The starting design was a 91-residue minibinder that rested its third and fourth helices against a largely helical patch of a DUF3156 family protein. All structures and outcomes described here came from computation, and none was measured.

Target sequence: MDLYSVIDRRAQQMLRDTVSRFGEYMEPEAADSARAVLGVDHRLAADGLVLEHRLSSKLIGRIYTCRWRWKVAVDLGSAPLSMRLSYCGWKPSTRTAKFVGPSDCGALLEQLNSNAVVLPLCVAMELGGLSIQYHPAEKRCEVVLTPNYGDFVWMLLPPVKYARQPTPAEVDSTVMLIQHLSLMLHASNPLALAS

Starting binder sequence: GLTFDDKELDDFVEKHLSAGLDAVEVAEKYLKKQYKKIMKSDDSKFEKIKFFLFVFNELVKKLFARGATLPKIVKANKKFFKYLDKISKNS

This is the structural model for those sequences.
């Protein structure tokens, strides 16, 4: 058994443990992924919801990054749209977040940035990333959420071992963020973009 | 149709916080009141869900303005989700 086989199995176990903390929502799908249990994606308005590890190759180590990915059915017109979360400030007490994107996203950006639930959650969760991509041919938004938990890092040089599971509060915040972001996007329409 | 009254919400939050309820108790009371109103309306399921999401967002604004903490809002969200599920199933 080579060293990377042992590391990869530990990363798989770490992901399974993360998935178990979302146990009423998620079930294992593969060694490196989980999918919503039957009916949960409808309840969260989050089509095809997955939680997955993505392997990043390194010369003397393994980095598995954790992310959520799902789609939201919505018709936002014929042009592609791209938005992402941006943080400003370094102190926890003054740190803020806002969604940013090109000017043709203006009405949707206003809705995102005025949402009283989504932005406070994003600030509190200190996300690695959050992006929203509208695909006009599919009439769907693809959402990718990189949390501040679930990564598995093993490196020899420098010698770094790192893995952190979500707290119960982070589990609740993640579910709440997925739900509210998805419901808001699903409820969007061309009139909201035009006004 | 369903209509939102900002002054009614503001007065509701002020009254119940002044009476000593915490933010989660205030949220549940308001959400229950709005749920009953929504279920009496003849609006579509989609319109009911959209309205309920809107009123929760406005409620959260008022609660944060009065010093509610994010952990309390997360707890209130569990009550919101419970009623949202009932709207979805019973509409």

Along binder helix 3, F46 and K50 lay against target A187, L53 against target L183, and F56 against target V117 and H180. Binder N57, V60 and K61 met the target loop spanning N115 to V117, and F64 reached target P120. Along helix 4, L70 covered target P120 and L121, while V74, N77, F80 and F81 followed the target helix from D172 to H180. Binder K78 formed a salt bridge with target D172. Each variant was made from, and compared with, the best design so far, called the incumbent.

The first mutation, N to Q at position 57, was predicted to be very harmful. In helix 3, N57 had hydrogen-bonded to target N115 and the backbone of target A116, whereas the variant could not be placed reliably on the target. Glutamine keeps the amide but adds a methylene, which may have carried it beyond good bonding geometry.

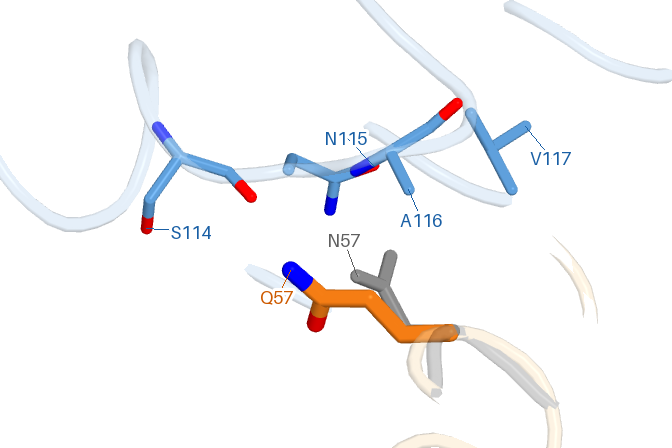
N to Q at position 57, overlaid on the incumbent's pose, with the old side chain gray, the new one orange and target S114 to V117 blue. Throughout, dashed lines are the polar contacts of just the one model drawn; the discussion ignores those that don't recur across predictions.

The variant with N to S at position 77 ranked far lower. From helix 4, N77 had leaned on target M176 and hydrogen-bonded to target H180. No dependable pose emerged with serine, whose shorter side chain plausibly could not reach these partners.

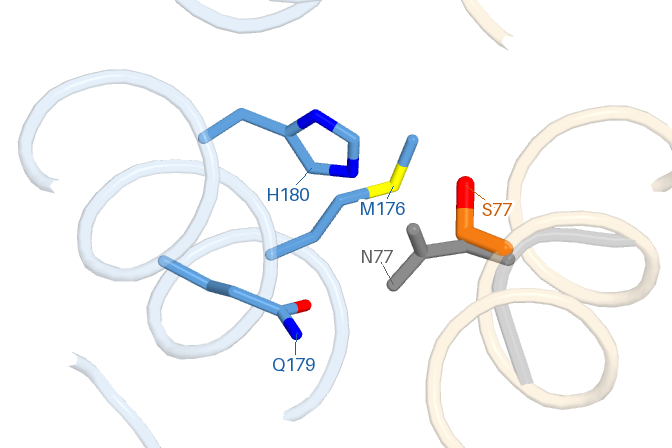
N to S at position 77, overlaid on the incumbent's pose beside target M176, Q179 and H180.

Changing E to D at position 28 was also predicted to be very harmful. This helix 2 residue had no lasting contact with the target, yet shortening it while keeping its charge left the binder's placement uncertain. The contacts did not explain the result.

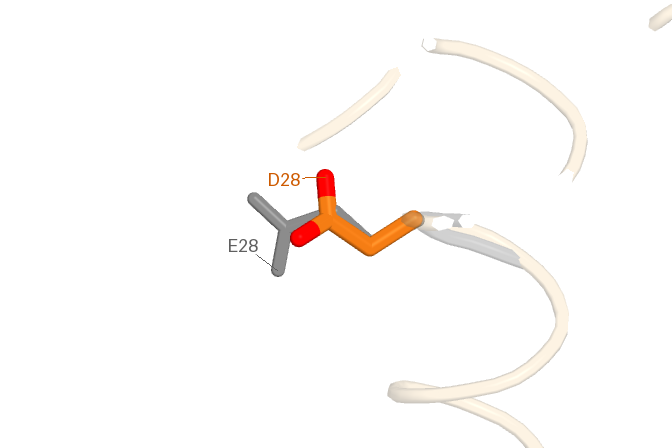
E to D at position 28, overlaid on the incumbent's pose, with no target residue close enough to draw.

With L to W at position 70, the design ranked far below the incumbent. The helix 4 leucine had fitted against target P120 and L121, a nonpolar surface suited to an aliphatic side chain. The variant had no convincing pose, perhaps because the broad, rigid indole was too bulky there.

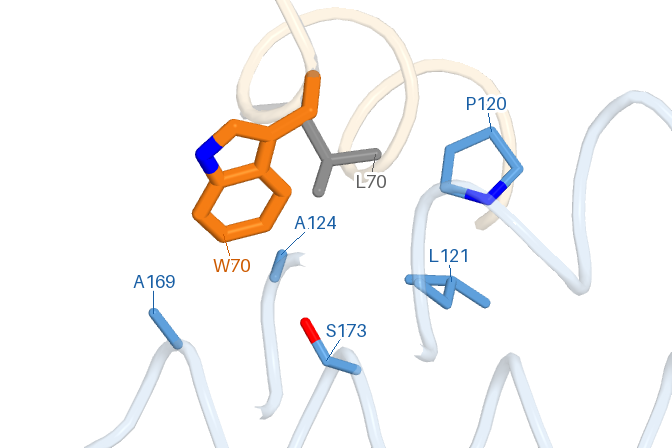
L to W at position 70, overlaid on the incumbent's pose near target P120, L121 and A124.

The mutation F to V at position 81 was predicted to do considerable harm. The phenyl ring had extended from helix 4 to target Q179, and without it the complex could not be modelled with confidence. Valine is also hydrophobic, but probably offered too little reach and surface.

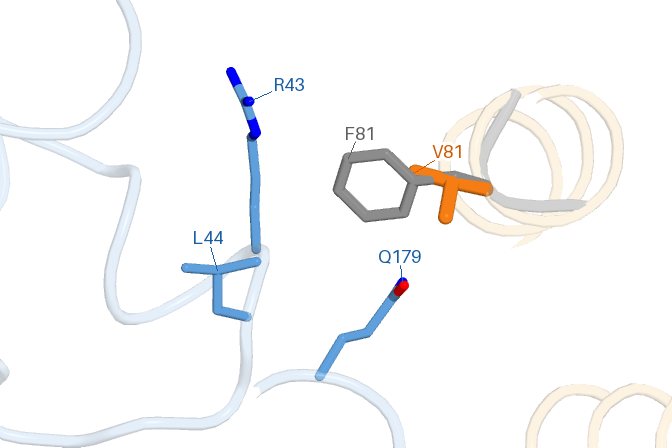
F to V at position 81, overlaid on the incumbent's pose near target R43, L44 and Q179.

Another replacement, F to E at position 81, likewise ranked far lower. It exchanged the ring that had met target Q179 for a carboxylate and gave no reliable pose, despite the positive charge of target R43 nearby. Together with the valine result, this suggested a need for a large nonpolar side chain.

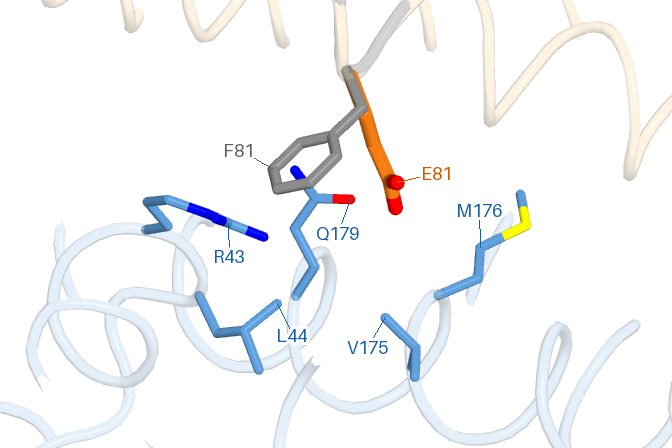
F to E at position 81, overlaid on the incumbent's pose near target R43, M176 and Q179.

The change of K to R at position 50 was predicted to be very helpful, and this variant became the incumbent. Lysine in helix 3 had rested on target A187, which arginine only grazed. Arginine retains the positive charge and spreads it over a flat guanidinium group, but the contacts offered no clear reason for so large a gain.

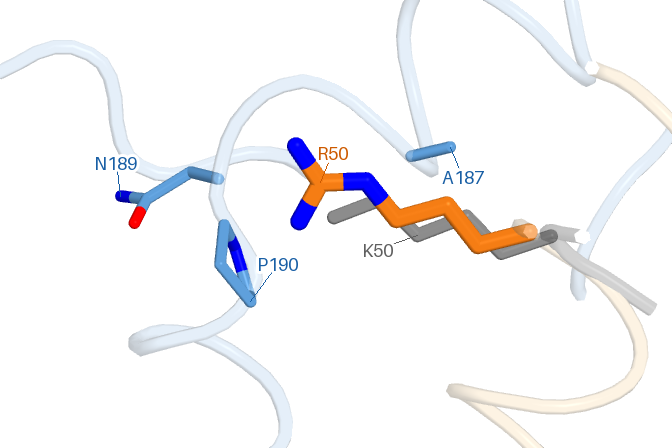
K to R at position 50, with target A187, N189 and P190.

Repeated with R50 in place, N to Q at position 57 again ranked far lower. The incumbent's asparagine had nestled against target A116 and hydrogen-bonded to its backbone, while glutamine once more left the pose unresolved. The same outcome in both backgrounds strengthened the inference that side-chain length mattered at this loop.

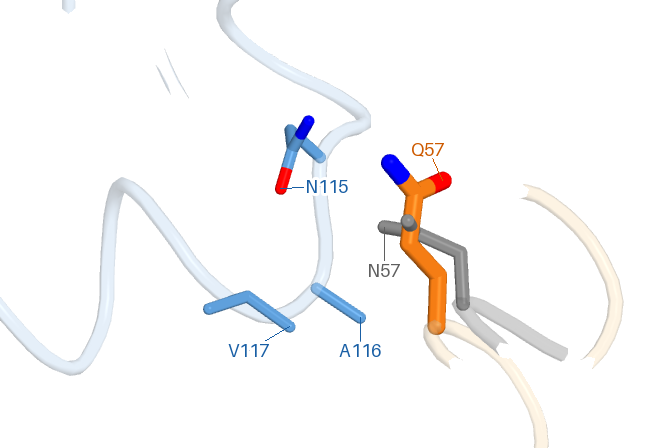
N to Q at position 57, with target N115, A116 and V117.

The variant carrying L to I at position 59 ranked far below the incumbent. Neither side chain made persistent contact with the target, so the interface supplied no explanation. Isoleucine branches closer to the backbone and may have disturbed helix 3 or its packing within the binder.

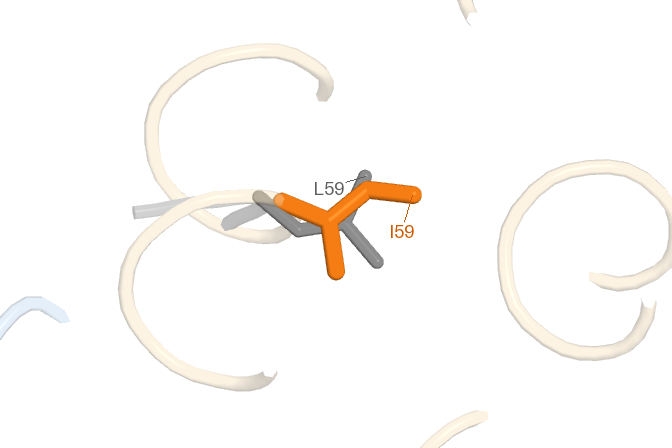
L to I at position 59, with no target residue close enough to draw.

Replacing F with V at position 64 was predicted to be harmless, leaving the ranking about level and the incumbent in place. This helix 3 position lost its contact with target P120, while binder F81 gained one with target R43. Either the ring contributed little or the new contact offset its loss.

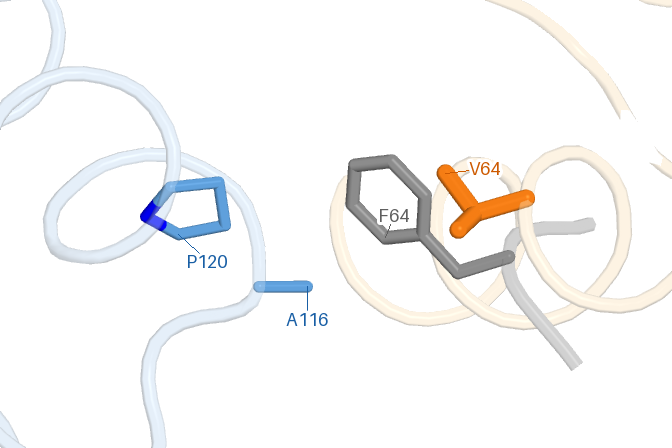
F to V at position 64, with target A116 and P120.

With L to N at position 53, the variant ranked higher and became the incumbent, now carrying both R50 and N53. Asparagine lay against target L183 from helix 3 as leucine had, while binder F56 lost its contact with target V117. A polar amide is not an obvious partner for leucine, and these contacts did not account for the improvement.

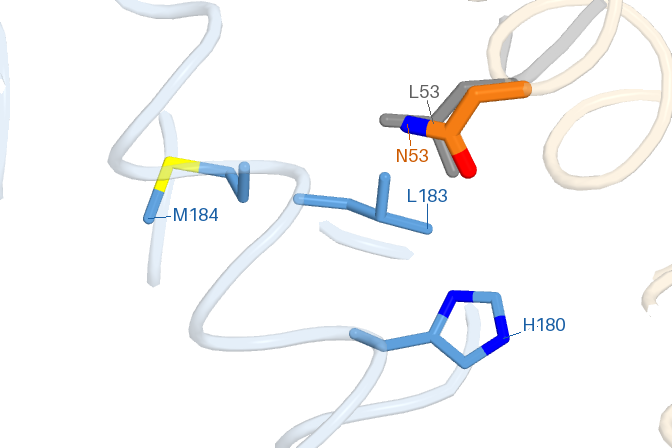
L to N at position 53, with target H180, L183 and M184.

The charge reversal K to E at position 89 was predicted to be harmful. Neither residue engaged the target steadily from the end of helix 4, but binder N57 lost its packing against target A116, as did binder F81 against target V40. The effect was presumably indirect, perhaps through altered electrostatics.

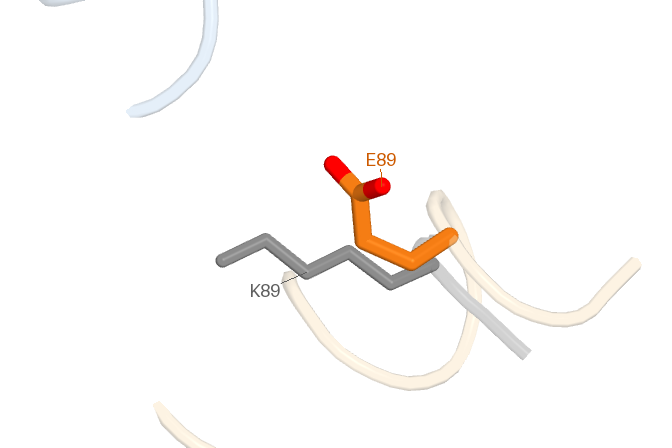
K to E at position 89, with no target residue close enough to draw.

A far lower ranking followed L to N at position 70. Where leucine had sat against target P120 and L121, asparagine merely brushed target P120 and A124. Binder F56 regained target V117, but binder N57 lost its hydrogen bond to target N115 and its packing against A116, and binder F81 parted from target V40. A smaller, polar residue apparently could not hold this nonpolar patch.

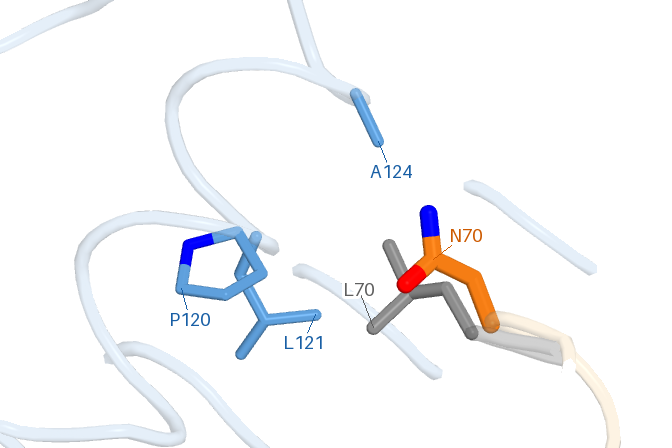
L to N at position 70, with target P120, L121 and A124.

The mutation F to L at position 56 was predicted to be very harmful. The helix 3 phenylalanine had lain against target H180, and the leucine variant yielded no trustworthy pose. Hydrophobicity alone seemed insufficient, possibly because a flat aromatic ring fitted the histidine better.

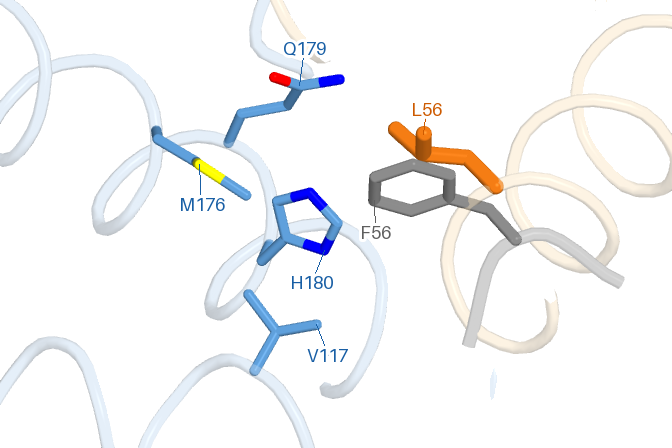
F to L at position 56, with target V117, M176, Q179 and H180.

The variant with L to Y at position 70 ranked far lower. Tyrosine kept the contact with target L121 and hydrogen-bonded to target S173, but gave up target P120. Although binder F56 recovered target V117, binder F64 also left target P120, and binder N57 lost its bond to target N115. Alongside the tryptophan and asparagine results, this suggested that a medium-sized nonpolar fit mattered more than an added hydrogen bond.

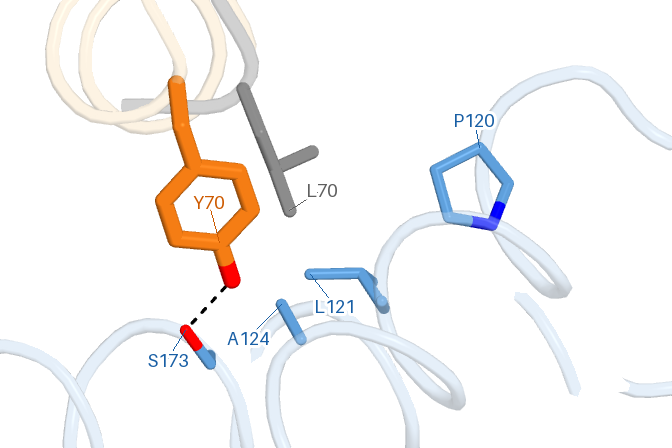
L to Y at position 70, with target P120, L121, A124 and S173.

Changing N to Y at position 77 was predicted to be very harmful. The incumbent's asparagine had touched target M176 and hydrogen-bonded to target Q179 and H180, whereas the variant could not be positioned with confidence. Since both smaller serine and larger tyrosine fared badly, the site probably depended on the amide's size and bonding pattern.

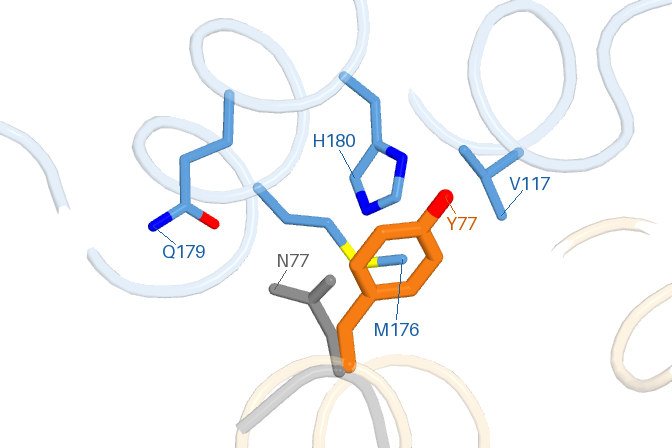
N to Y at position 77, overlaid on the incumbent's pose near target M176, Q179 and H180.

The best design overall carried K to R at position 50 and L to N at position 53. It ranked far higher than the start, and its interface was predicted with confidence.

Final binder sequence: GLTFDDKELDDFVEKHLSAGLDAVEVAEKYLKKQYKKIMKSDDSKFEKIRFFNFVFNELVKKLFARGATLPKIVKANKKFFKYLDKISKNS

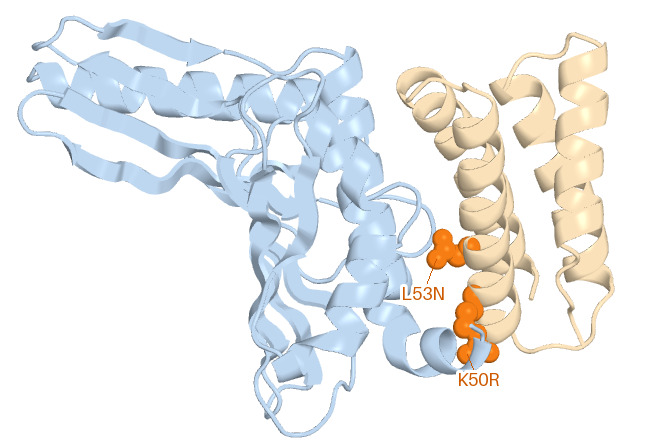
The final complex, with the target pale blue, the binder pale orange and the changed side chains, R50 and N53, as orange spheres.

Against this target, the predictions favored a binder combining compact amides with well-fitted nonpolar side chains. The amides were N57, bonding to the target loop at N115 and A116, and N77, bonding to target Q179 and H180. The nonpolar positions called for a leucine at 70 against target P120 and L121, an aromatic ring at 56 against target H180, and another at 81 against target V40, Q179 and H180.

Arginine was preferred at binder position 50, where it finally lay against target P190, and asparagine at 53 beside target L183, though the reasons remained unclear. Position 64 tolerated valine, and the salt bridge from binder K78 to target D172 persisted but was never tested. The predictions disfavored resizing the amides at 57 and 77, removing the rings at 56 and 81, and placing bulky or polar residues at 70. They also argued against assuming that positions outside the interface are free to change, since the mutations at 28, 59 and 89 all ranked lower.